# A nanobody against a TA06 DNA methyltransferase

The target was methylated-DNA--protein-cysteine methyltransferase from Bacteria division TA06, possibly a single domain of it.

Target sequence: MRIYVSTHETAMGTVPLAATSRGLVRMGLPGCDPAEFVAALERDLGATPVEDDSQFRQIRGELDRYFAGERVEFATPVHILEGTPFQQRVWQELRKIPHGRVASYGEIASRIDKPGACRAVGQANRRNPIAIVIPCHRIVAGDGGLGGFGAGQDLKVRLLGLEGVEVRGGRLIGSRSGGRAG

Starting nanobody: QVQLQESGGGLVQTGGSLRLSCKASGRTSNIEPTAWSRQAPGKQREFVASIESASGKTYYSGSVKGRFTVSRDNAKETVYLQMNDLKPEDSAVYYCAAYFYSSSGGTTVYRIYWGRGTQVTVSS

Here is the predicted structure of the unmutated complex.
């Protein structure tokens, strides 16, 4: 199985990308070191990737619009090669959270029929292989808090801000409606 | 209210050069233009280049890397885009952007402010 890699530059930094012919397999957050991204991909997936910019035209256009602040529903296919069945269920439910909307850890746990599993949902969210497309930044605590402390809180606020979601006192404000009636 | 003003666009022949500039006006104490995007007719807006205010680190789309240079004059609060070896596919309206981030009074705000755009037309 051939894995392709490239990078996409944004105003928030470099986004490393990996895909097979079936879709994205990994994508880093802005500022992720591309050399470390490739090394981890080789170690974890056991393949030597090939650089090929042509595999990423669709996601590049989507990322450009996203980082410009546009509402984007990512249509680029994904090809999940990792994670336990539980983790993969979590990531599938995260993908259903619309742009500009959030869901709580408890809501995600309930959607996968494991309502007591908030902590495990959080752990699965941390192991998300495809940042932004699987919107790990859209999951929050039930009280509206951003969730646990992490090196990603500043970036999480910026990504939510692109989507029109603002934060006050470590809690969300001004969240836009959209999800369920959607 | 924040306004961004681009200048320096125009008509140029293939292989030519242009230098765009962008300056913020209004209530600008935390608003610094740092980035460029462009939109050609019938196409979606695409990222061109950016520069980090503090570090000076630069980022370029693959389509312009090696030909365009983004820079800032911090004293003038102006971002520039030097465009060399221009090609017909570079024809577009070029927009500057300022990425505003503030955590004042316990409220954290992140917003994008866009300029009005300047037309660049590269003739074959």

Residues are numbered sequentially along each chain, not by an antibody scheme. Nothing was measured: all structures were predicted, and each outcome came from comparing computed interface scores.

The nanobody's framework and CDR2 covered the target's E9–G13 segment, and its framework also met the helix carrying D64–A68. In CDR3, Y99 reached target A11 and F67, while Y110 lay against the target's R158–L162 helix. Binder G106 and T108 formed backbone hydrogen bonds with target G169 and V167.

## CDR3 and the target's C-terminal strand and helix

The first candidate, T107Y with T108V in CDR3, scored above the start and became the best design so far. T107 had only brushed the target, whereas tyrosine hydrogen-bonded to target E166 and lay against R168 and I173. V108 kept the threonine's contacts with target V157 and V167. A longer reach at 107 and a nonpolar neighbour for V157 could both have helped.

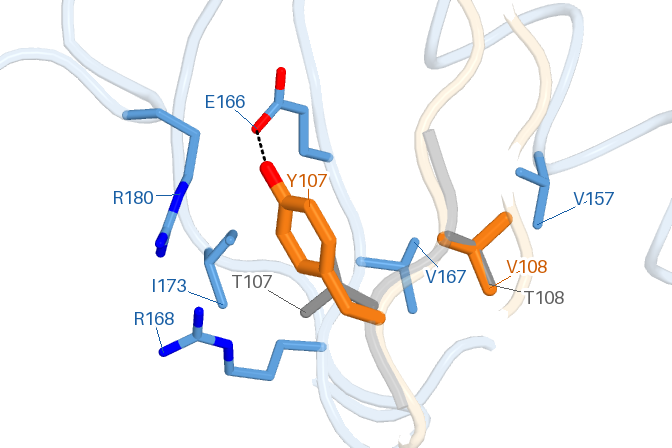
T107Y and T108V beside target V157, E166, V167, R168 and I173, with old side chains gray, new ones orange and target residues blue. Each close-up shows one of several predicted models, with close polar atoms joined by dashes; some don't hold up in repeat predictions, and the text doesn't count them.

Y99I with V109L, both in CDR3, scored far below the best design so far, and no reliable complex emerged. Y99 had rested on target A11, while V109 only grazed E166. Isoleucine may have been too short to stand in for the ring.

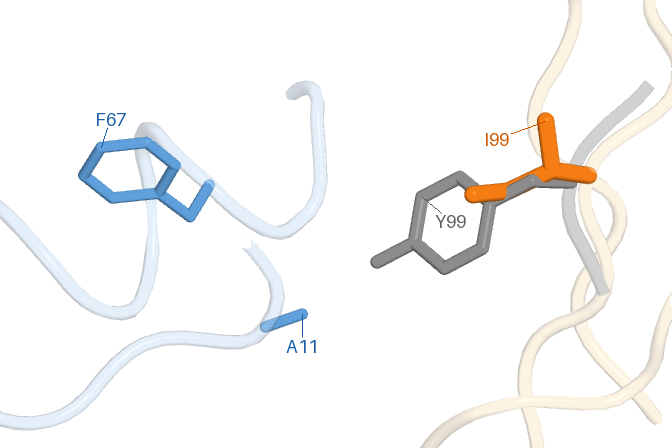
Y99I, laid onto the earlier pose, near target A11 and F67.

S55G in CDR2 with Y110F in CDR3 scored above the best design so far, and both were carried forward. Position 55 made no lasting contact either way. F110 lost target M12 but kept R158, G161 and L162, a largely nonpolar surface that may suit a ring without a hydroxyl. Elsewhere, binder K65 gained a salt bridge to target E9, and binder W114 lost its hydrogen bond to A68.

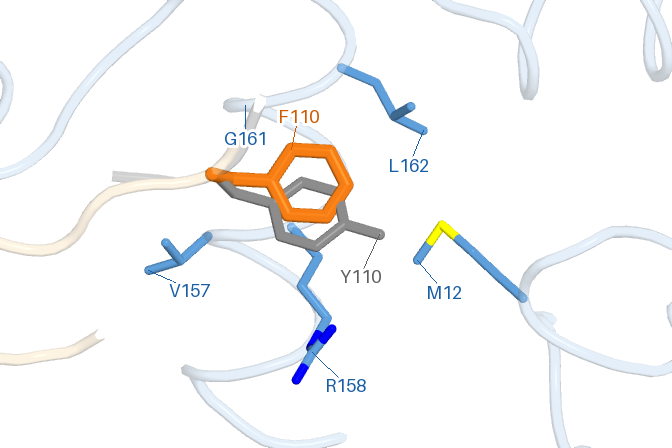
Y110F among target M12, R158, G161 and L162.

## CDR2, CDR3 and the surfaces around target A11

Replacing CDR2's Y59 and CDR3's Y101, as Y59Q and Y101V, gave a score far below the best design so far. Glutamine only skimmed target E9 and G13, which the ring had covered, and valine gave up Y101's contacts with target D154 and R158. Binder Y60 and K65 also lost their bonds to E9, suggesting that this edge had loosened.

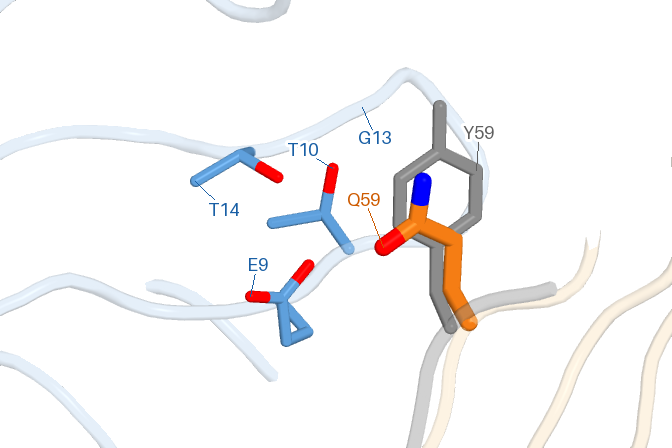
Y59Q near target E9, T10, G13 and T14.

The CDR3 pair Y107L and I112T also fell far below, with no dependable placement. Leucine could not make Y107's hydrogen bond to target E166, and threonine put a smaller, polar group where I112 had met target A68. Either could have been responsible.

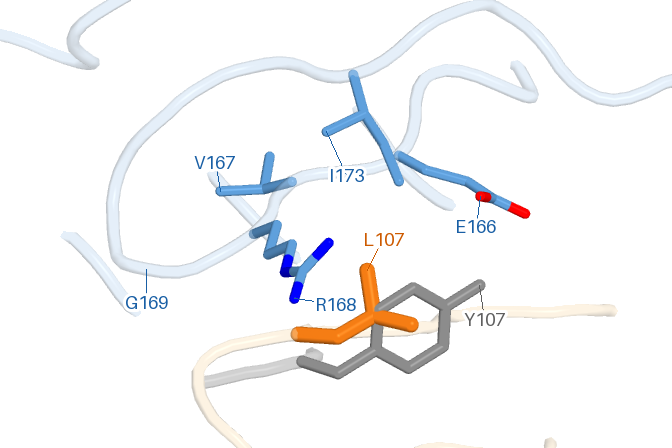
Y107L near target E166, R168 and I173.

Y99W with F110W scored far below the best design so far. W99 touched target M12 and L162 in place of A11 and lost the hydrogen bond to F67's backbone. W110 kept only target R158. The larger rings apparently could not sit where the smaller ones had.

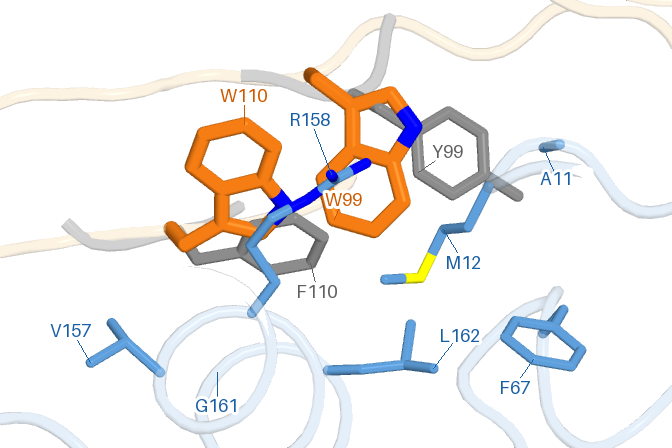
Y99W and F110W among target A11, M12, F67, R158, G161 and L162.

For Y99I with Y107W, the score was again far below, and the pose was uncertain. The pair removed the hydroxyls that had bonded to the target's F67 backbone and E166. Y99I had now done badly with different partners, which cast suspicion on it without isolating it.

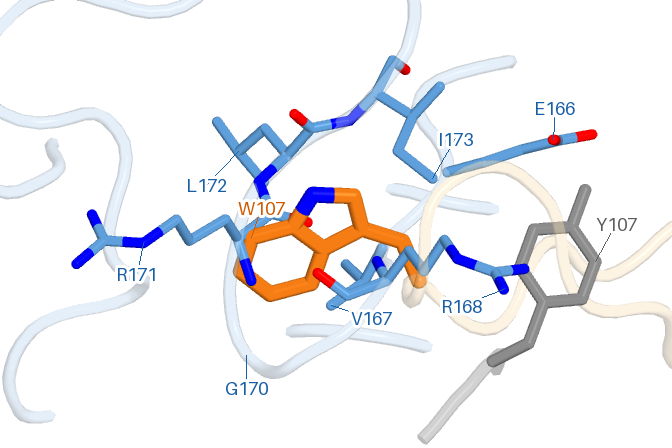
Y107W, laid onto the earlier pose, near target E166, R168 and I173.

S50K in CDR2 with Y107F landed far below the best design so far and gave no trustworthy complex. The small S50 had sat directly against target A11, where a long, charged lysine probably lacked room. Phenylalanine also removed the hydroxyl that reached target E166.

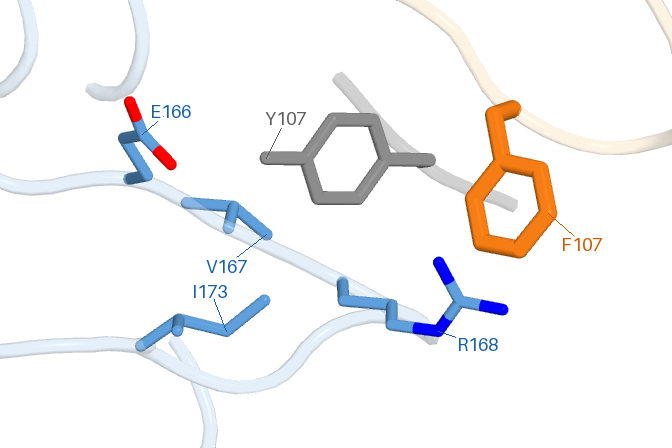
Y107F, laid onto the earlier pose, near target E166, R168 and I173.

## The acidic edges and the hydrophobic centre

Y59R with the CDR3 replacement R111E scored far below the best design so far, without a settled pose. Y59 had covered target E9 and G13. R111 touched target E166 only lightly here, but had formed a salt bridge with it at the start, so a glutamate may have been repelled.

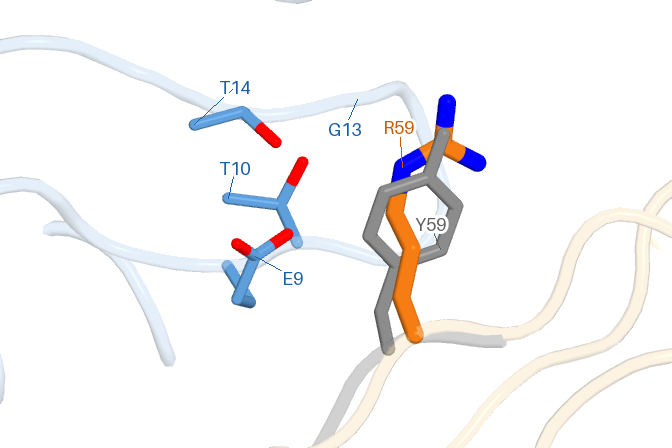
Y59R near target E9, T10, G13 and T14.

Combining S50W with F110Y produced a score far below and no credible placement. Tyrosine at 110 had been accommodated in earlier designs, so the likelier cause was tryptophan crowding target A11.

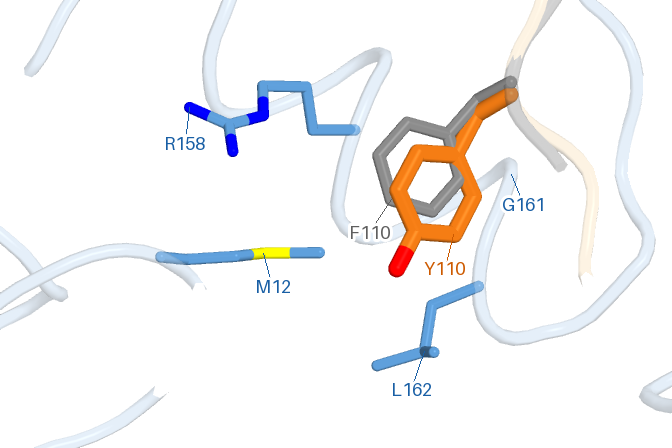
F110Y beside target M12, R158, G161 and L162.

F110Y with I112V scored about level with the best design so far and was not kept. Y110 touched target M12, R158 and L162, while the shorter V112 only grazed A68. Both conservative changes appeared tolerable, which further implicated S50W in the previous candidate.

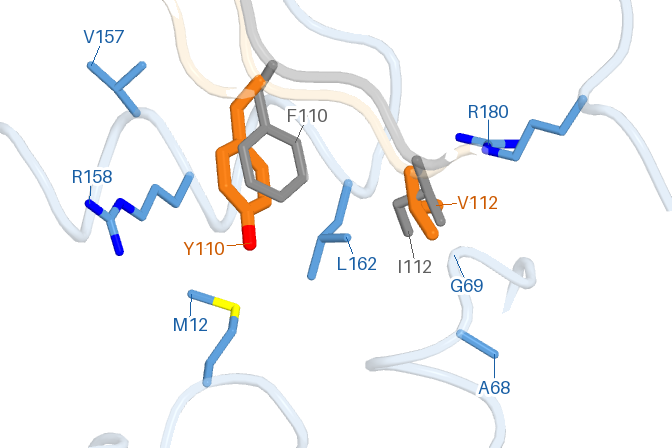
F110Y and I112V near target M12, A68, R158 and L162.

Y59R with Y101W left the score essentially unchanged, and neither was carried forward. R59 still covered target E9 and G13 and added a salt bridge to E9, although binder Y60 and K65 lost their bonds to that residue. W101 traded target D154 for V157 and kept R158. Arginine could therefore fit at 59, pointing to R111E as the earlier problem.

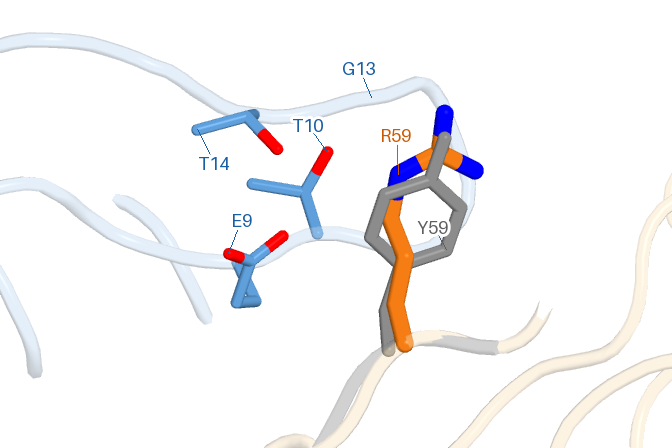
Y59R beside target E9, T10, G13 and T14.

## The CDR loops across the target face

Y99F with G106N in CDR3 scored below the best design so far. F99 still rested on target A11 but could not hydrogen-bond to F67's backbone. N106 kept the backbone bond to target G169 and added contact with it. The missing hydroxyl was a plausible cause, though losing glycine's flexibility may also have mattered.

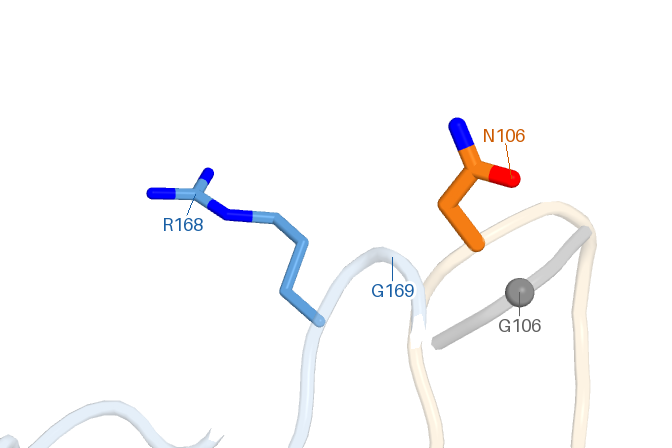
G106N beside target R168 and G169.

Y59W with R111N came in far below, and the nanobody could not be placed with confidence. Tryptophan may have been too wide for the site at target E9 and G13, while asparagine removed the positive charge near target E166.

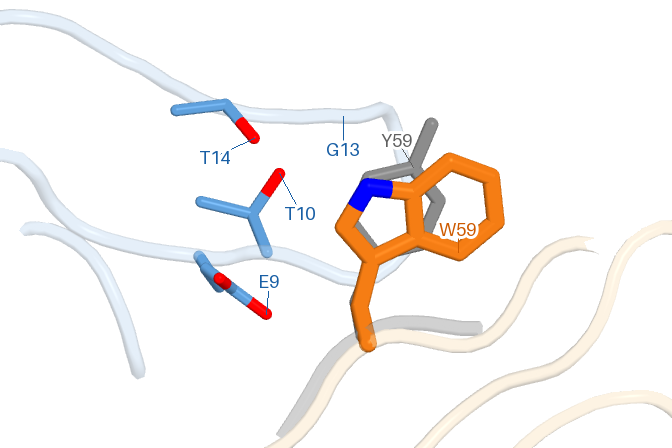
Y59W, laid onto the earlier pose, near target E9, T10, G13 and T14.

The candidate carrying Y99V and Y107E scored far below the best design so far and had no reliable pose. Valine removed the ring and hydroxyl that had met target A11 and F67. Glutamate put a negative charge near target E166, which was probably unwelcome despite the neighbouring R168.

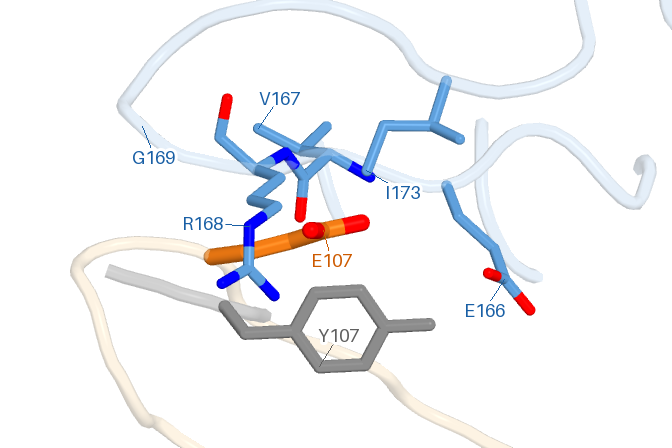
Y107E near target E166, R168 and I173.

A35L in CDR1 with F110E likewise scored far below, with no convincing complex. A35 had just grazed target A11, so leucine may have crowded it. Glutamate replaced the ring over target G161 and L162 with a charge, likely a poor exchange even beside R158.

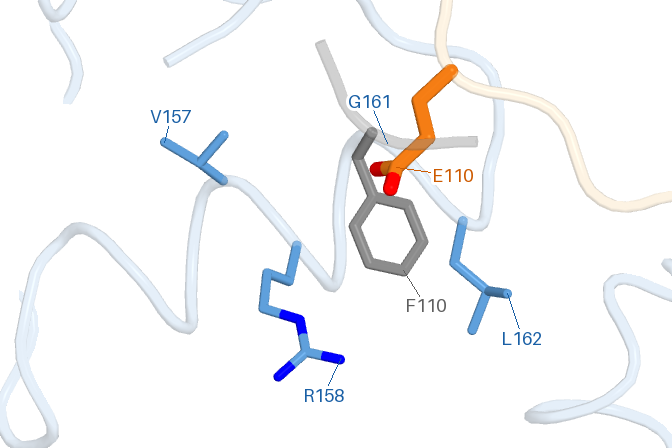
F110E near target V157, R158, G161 and L162.

P33R in CDR1 with Y101L scored above the best design so far and took its place. P33 had made no steady contact, whereas R33 lay against target M12. L101 lost the hydrogen bond to target D154 and only brushed R158, which now formed a salt bridge with binder E32. Binder S50 gained a hydrogen bond to A11's backbone, and Y99 reached M12. Removing the proline and the ring may have let CDR1 settle closer, though their contributions were not separated.

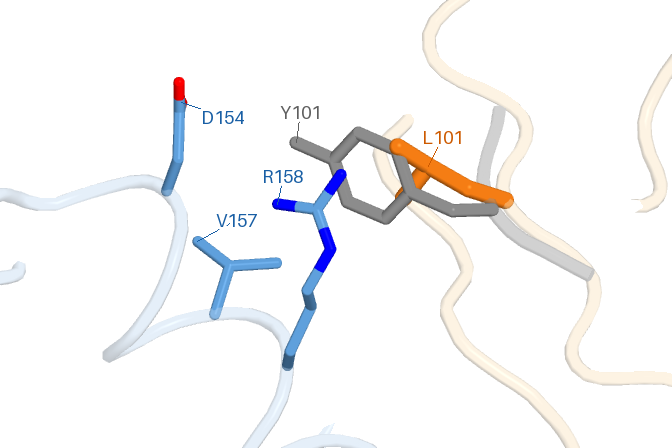
Y101L near target D154, V157 and R158.

## The complex as a whole

That candidate was the overall best, carrying P33R, S55G, Y101L, T107Y, T108V and Y110F. It scored far above the start, with a confidently predicted interface.

Final nanobody: QVQLQESGGGLVQTGGSLRLSCKASGRTSNIERTAWSRQAPGKQREFVASIESAGGKTYYSGSVKGRFTVSRDNAKETVYLQMNDLKPEDSAVYYCAAYFLSSSGGYVVFRIYWGRGTQVTVSS

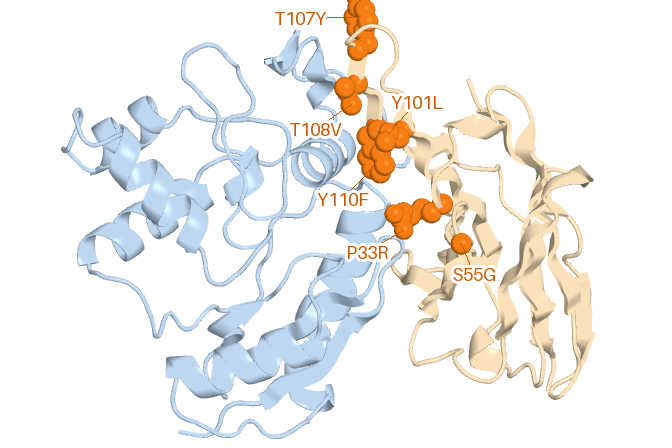
The final complex, with the target pale blue, the binder pale orange and side chains that differ from the start as orange spheres.

## What the predictions favor

Because replacements came in pairs, these preferences are inferences. Around target A11 and M12, the predictions favor small residues at binder positions 35 and 50 and tyrosine at 99, whose hydroxyl reaches F67's backbone. The target's R158–L162 helix suits phenylalanine or tyrosine at 110, and A68 suits isoleucine or valine at 112.

Along the target's E166–G169 stretch, they favor backbone pairing through G106 and V108, tyrosine at 107 against R168, and arginine at 111 opposite E166. Target E9 and G13 accept tyrosine or arginine at 59, with framework F47 and Y60 alongside. Position 101 need not be aromatic when paired with R33, which meets M12 while E32 engages R158.

The changes to avoid are bulk at 35 or 50, any departure from tyrosine at 99 or 107, tryptophan or glutamate at 110, glutamine or tryptophan at 59, and loss or reversal of the charge at 111.